# Substitutions in a minibinder against a glutaredoxin domain-containing protein

This site on a glutaredoxin domain-containing protein poses a mixed chemical problem. Aromatic and aliphatic side chains from a helix and neighbouring strands lie beside exposed backbone groups and acidic residues, so a binder has to cover a greasy surface without stranding polar atoms away from water. The structures and binding effects described here are plausible, but all are computed rather than measured.

Target sequence: MSCEKSFFIIIYGKDNCPHCVRAKEFAISKGLPFVYKTLGDGYTKEELIEKCSPIVPRTLPQIFLESDLDSIHIGGADDFISFVKNGFGEKK

Starting binder, 72 residues: QPLTPIEQFVIFLKNMKKIGVSKATRDRYVRNGAFSKKNVKEYKRLRKKFKKSGASKRDLRALDRFIKFLKQ

Folding the sequences together gives this model.
Amino acid sequence: MSCEKSFFIIIYGKDNCPHCVRAKEFAISKGLPFVYKTLGDGYTKEELIEKCSPIVPRTLPQIFLESDLDSIHIGGADDFISFVKNGFGEKK
Amino acid sequence: QPLTPIEQFVIFLKNMKKIGVSKATRDRYVRNGAFSKKNVKEYKRLRKKFKKSGASKRDLRALDRFIKFLKQ
């Protein structure tokens, strides 16, 4: 179980959130390794604010590219989908 | 198993961090189009810096493949 992946995605979302669902389903469709966290269950608002700082998160989801000792803020669902599509050669 | 372009970009991020490129700058590359052809010149410049700073041949080959992917 000590598999070390080169990266994974963290999706900070909440219940009853269509954009959060869209982002999660997109990650599944692309076979991306990801963790989905639900507000109030897997993280607090304060934790997300600190992780996004100095950017103030105004919407959900907020999505990060996680790698060894680095955590890069991709953005919301649309930013994430664009990032992944470009990374699979789906330019334009 | 060949690395995907996202995995190759993660190698870029790792090497950027090693030479002191700030978190804010690394975030900016992701937000402003990590895979944009506009970045090829800058990525080639960074690749040269990584080599001078001792980046492994494996990492440098991955970066070359990444730059080639962007140019296509």

In the starting model, the binder's first helix lays Ile6, Phe9 and Val10 across target Phe7 and Phe83. Its second helix follows the target strand from Asp70 to Ile74, and the next loop sets Phe35 against the target helix. This design is the current lead until a mutant outranks it.

## Ile6 to His and Lys71 to His

With Ile6 to His and Lys71 to His introduced, predicted affinity falls. Binder Ile6 sits among target Phe7, Phe83, Gly87 and Phe88. Histidine keeps those neighbours and adds hydrogen bonds to the backbone of target Phe83 and Val84, but these may not repay the cost of burying a polar ring. Binder position 71 makes no lasting contact either way.

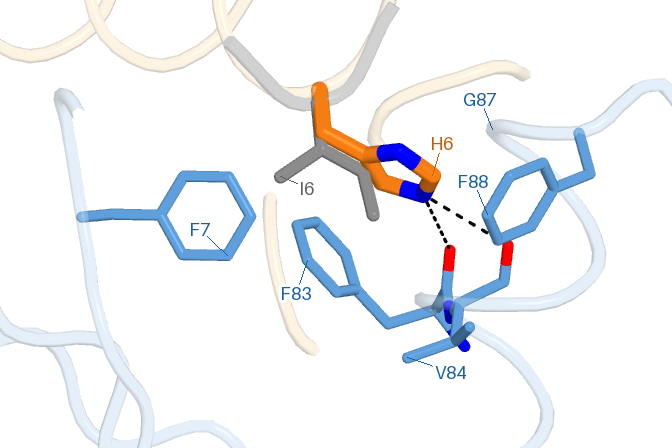
Ile6 to His near target Phe7, Phe83 and Phe88, with the old side chain gray, the new one orange and target residues blue. These views use one predicted model apiece and draw its polar contacts as dashes; the discussion ignores those that don't recur across predictions.

## Val30 to Ile and Phe35 to Ile

Introducing Val30 to Ile and Phe35 to Ile is expected to lower binding sharply. Binder Val30 rests on target Ile72, Ile74 and Phe83, while Phe35 covers target Phe83, Asn86 and Gly87. The mutant cannot be placed reliably, so crowding at 30 and loss of the ring at 35 both remain possible causes.

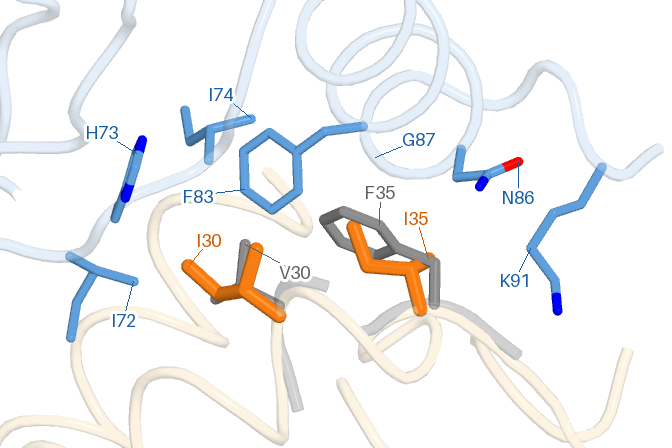
Val30 to Ile and Phe35 to Ile, with target Ile72, Ile74, Phe83 and Asn86.

## Arg65 to Ala and Phe69 to Trp

When Arg65 to Ala and Phe69 to Trp enter the current lead, modelled binding improves. Both lie in the binder's fourth helix, where position 65 has no stable target contact. Phe69 touches target Gly89, and the broader indole also reaches target Gly87, which binder Pro5 releases. Glycines leave backbone open to a flat ring, which may explain the gain, although the alanine could contribute. Both substitutions are carried forward.

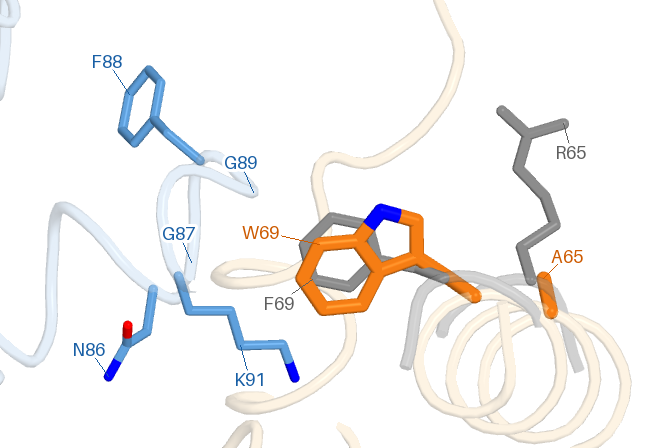
Phe69 to Trp and Arg65 to Ala, with target Gly87, Phe88 and Gly89.

## Arg31 to His and Ala34 to Val

With Arg31 to His and Ala34 to Val, affinity will probably decrease greatly, according to the prediction. Binder Arg31 hydrogen-bonds to both backbone and side chain of target His73, whereas the shorter histidine only grazes target Ile55. Val34 gains packing on target Phe83, but binder Phe9 loses it. The missing hydrogen bonds and local crowding could each matter.

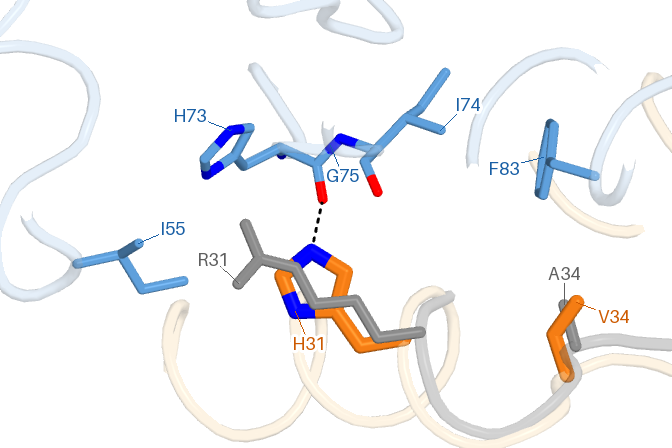
Arg31 to His and Ala34 to Val, with target Ile55, His73 and Phe83.

## Ile6 to Met and Val30 to Ala

With Ile6 to Met and Val30 to Ala in place, computed affinity drops. Methionine keeps the contacts with target Phe7, Phe83 and Phe88 but loses target Gly87, as does binder Trp69. Ala30 only brushes target Ile72 and Phe83. Packing thins at both sites, and neither substitution can be blamed alone.

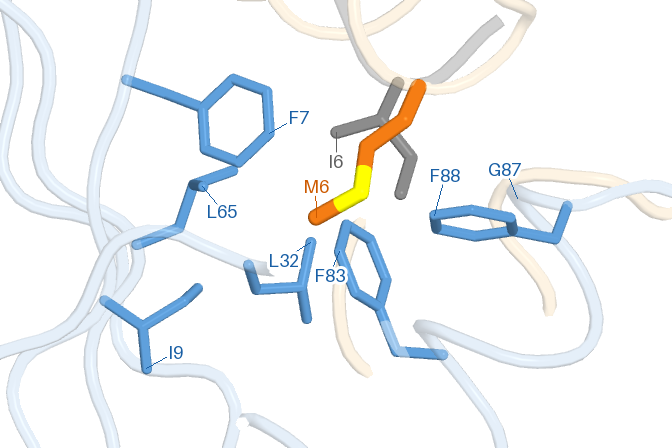
Ile6 to Met, with target Phe7, Phe83, Gly87 and Phe88.

## Phe9 to Tyr and Lys17 to Arg

Introducing Phe9 to Tyr and Lys17 to Arg is predicted to lower binding. Arginine preserves lysine's hydrogen bond to the backbone of target Leu69 and adds packing there. Tyrosine, however, gives up the contact with target Phe83, perhaps because its hydroxyl is unwelcome in a nonpolar space.

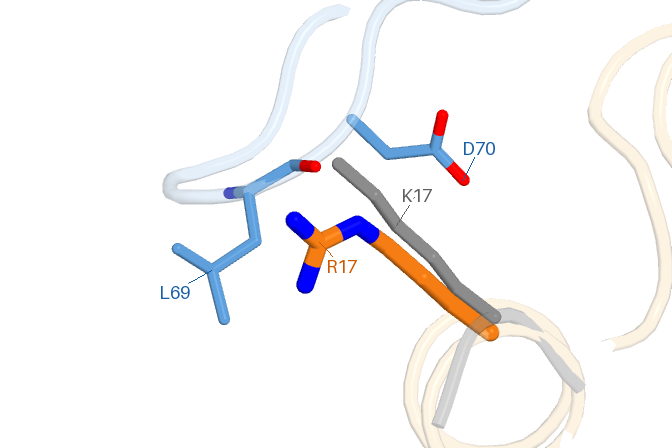
Lys17 to Arg, with target Leu69 and Asp70.

## Val30 to Leu and Leu70 to Gln

When Val30 to Leu and Leu70 to Gln are made, modelled binding is much weakened. Leu30 meets the same target residues as valine, and binder position 70 still only skims target Lys91. Nearby, binder Phe9 leaves target Phe83, and binder Arg31 loses its bond to the backbone of target His73. The larger leucine may be displacing its neighbours.

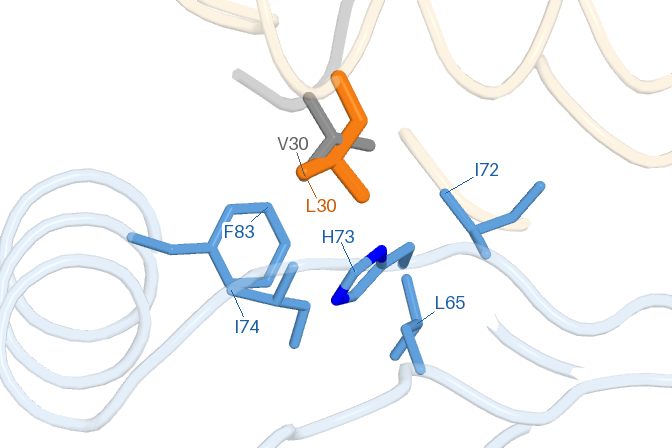
Val30 to Leu, with target Ile72, Ile74 and Phe83.

## Arg26 to Tyr and Asp27 to Pro

Given Arg26 to Tyr and Asp27 to Pro, affinity is expected to decrease steeply. Binder Arg26 forms a salt bridge with target Asp70, and Asp27 hydrogen-bonds to the backbone of target His73. No dependable arrangement emerges for the mutant. Tyrosine removes the positive charge and proline probably distorts the second helix, either of which could undo this polar edge.

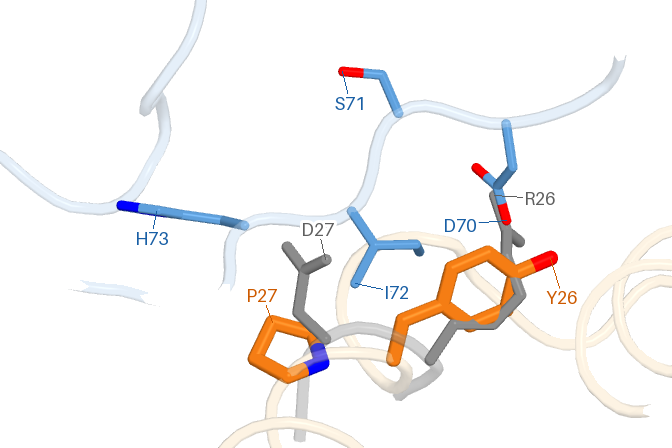
Arg26 to Tyr and Asp27 to Pro, overlaid on the earlier design's pose, with target Asp70 through His73.

## Val30 to Thr and Arg31 to Asn

With Val30 to Thr and Arg31 to Asn introduced, predicted affinity falls a long way. The mutant's position on the target is uncertain, so the explanation rests on chemistry. Threonine would bring a hydroxyl to the hydrocarbon of target Ile72, Ile74 and Phe83, and asparagine may be too short to reproduce arginine's bonds to target His73.

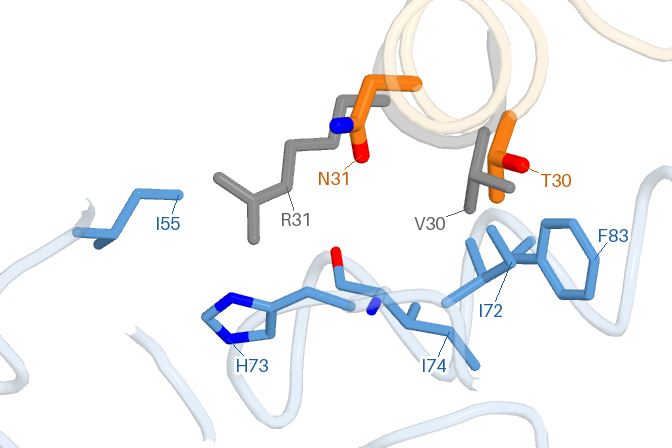
Val30 to Thr and Arg31 to Asn, with target Ile72, His73, Ile74 and Phe83.

## Phe9 to Gly and Phe35 to Val

Introducing Phe9 to Gly and Phe35 to Val greatly lowers computed binding. Both rings lean on target Phe83, while their replacements make only glancing contacts around target Phe88. The binder shifts, and its Ile6 slips off target Gly87 and Phe88. This suggests that the two large side chains help hold it in register.

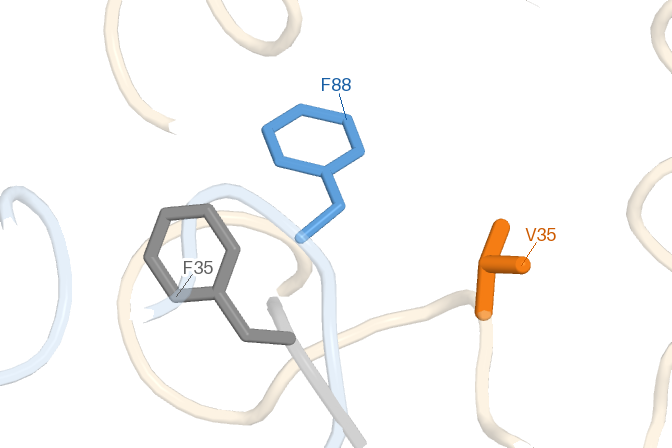
Phe35 to Val near target Phe88, with the old binder overlaid on the new pose.

## Phe9 to Leu and Phe12 to Met

When Phe9 to Leu and Phe12 to Met are introduced, predicted binding improves. Leucine maintains the contact with target Phe83, so binder position 9 need not be aromatic. Neither residue at 12 engages the target steadily. The contacts do not explain the gain, which might arise from packing within the binder. Both substitutions join the current lead.

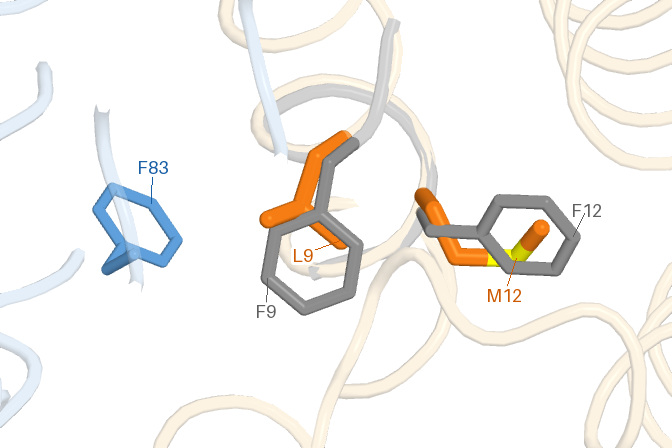
Phe9 to Leu and Phe12 to Met, with target Phe83.

## Val30 to Ala and Ala55 to Val

With Val30 to Ala and Ala55 to Val, a large decrease in affinity is expected. Alanine trades valine's packing on target Ile72, Ile74 and Phe83 for faint contacts, possibly leaving a gap in this Leu9 background. Binder position 55, in a loop, has no regular target partner, but valine there could affect the fold.

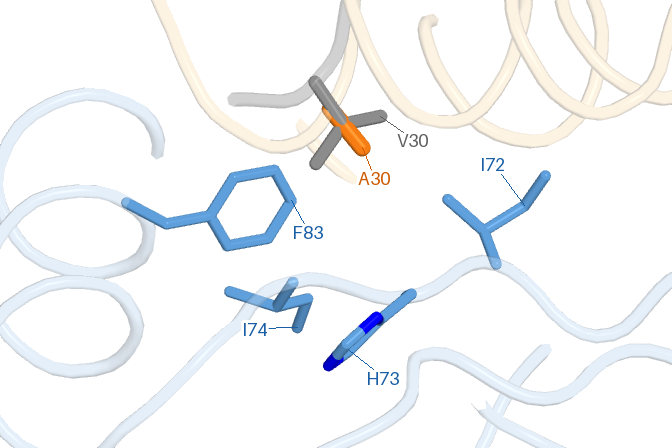
Val30 to Ala, with target Ile72, His73, Ile74 and Phe83.

## Leu9 to Phe and Lys14 to Arg

With Leu9 to Phe and Lys14 to Arg introduced, modelled affinity falls. The restored ring meets target Phe83 as leucine does, and binder position 14 has no persistent contact before or after. The contacts offer no clear cause.

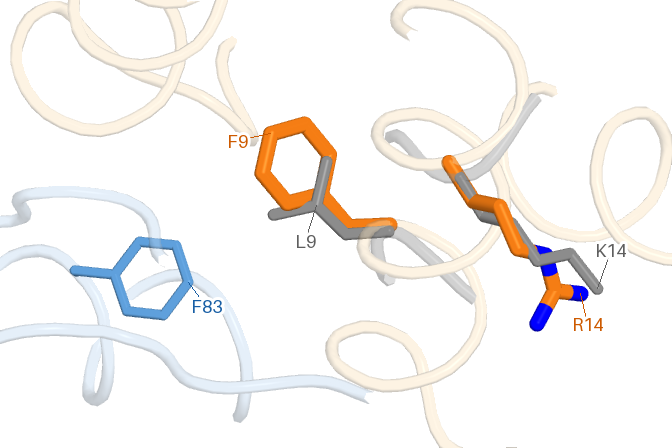
Leu9 to Phe and Lys14 to Arg, with target Phe83.

## Leu9 to Phe and Tyr29 to Leu

Introducing Leu9 to Phe and Tyr29 to Leu is predicted to reduce binding. Position 9 stays on target Phe83 and position 29 makes no steady contact, but binder Val10 loses target Leu65. Either substitution might alter how the first helix sits.

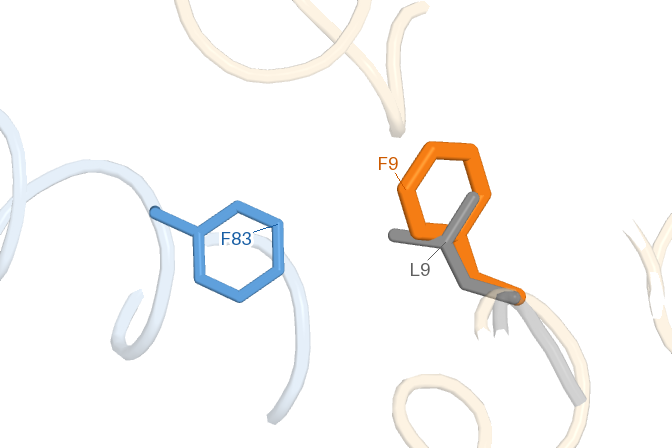
Leu9 to Phe, with target Phe83.

## Val10 to Phe and Phe35 to Asp

When Val10 to Phe and Phe35 to Asp enter the current lead, computed binding is severely weakened. Phe10 extends beyond target Phe7 and Leu65 to Glu66, Ser67 and Asp70. Yet Asp35 retains only target Gly87, and binder Ile6 loses target Phe83 and Gly87. Added contact at the margin apparently cannot offset uncovering the hydrophobic centre and placing a charge beside it.

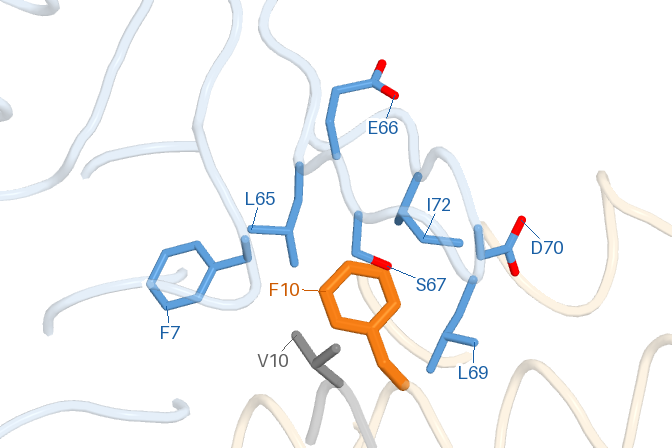
Val10 to Phe, with target Phe7, Leu65, Ser67 and Asp70.

## Leu9 to Phe and Val30 to Ala

Given Leu9 to Phe and Val30 to Ala, affinity is expected to increase. Phe9 keeps the contact with target Phe83, while Ala30 gives up most of valine's packing. Around it, binder Lys23 gains contact with target Ile72, Arg31 with target Asp79, and Ala34 with target Phe83.

Each substitution has appeared in losing mutants, so context seems to matter. Perhaps alanine lets the second helix settle closer while the larger ring at 9 compensates for the lost volume. The same pair loses in the mutant carrying Met6 and Phe12, however, so it is not sufficient alone. Both substitutions are kept.

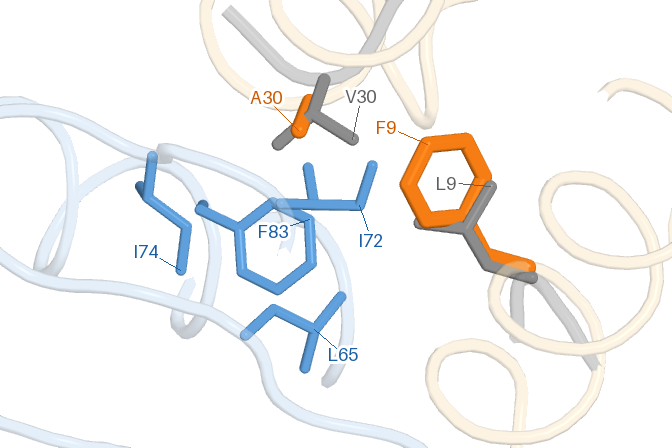
Val30 to Ala and Leu9 to Phe, with target Leu65, Ile72, Ile74 and Phe83.

## What this target wants

This last mutant is the best overall, with predicted binding far better than the start. Its net substitutions are Phe12 to Met, Val30 to Ala, Arg65 to Ala and Phe69 to Trp.

Final binder: QPLTPIEQFVIMLKNMKKIGVSKATRDRYARNGAFSKKNVKEYKRLRKKFKKSGASKRDLRALDAFIKWLKQ

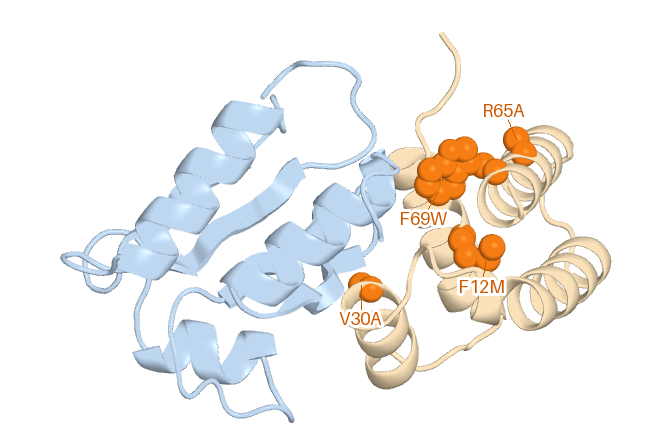
The final complex, with the target pale blue, the binder pale orange and side chains that differ from the start as orange spheres.

The predictions favor a nonpolar collar around target Phe83, built from binder Ile6, Phe35 and either phenylalanine or leucine at 9. Position 30 does best small and nonpolar, with the choice between valine and alanine depending on its neighbours. Tryptophan at 69, against target Gly89, and methionine at 12 are also favored, though neither is tested alone.

Along the polar edge, the favored designs keep binder Lys17, Lys23, Asp27 and Arg31 hydrogen-bonded to target backbone, and Arg26 paired with target Asp70. Because substitutions come in pairs, the warnings are inferences: the predictions argue against polar groups in the collar, extra bulk at 30, small residues at 9 and 35, a shorter side chain at 31, and proline in the second helix.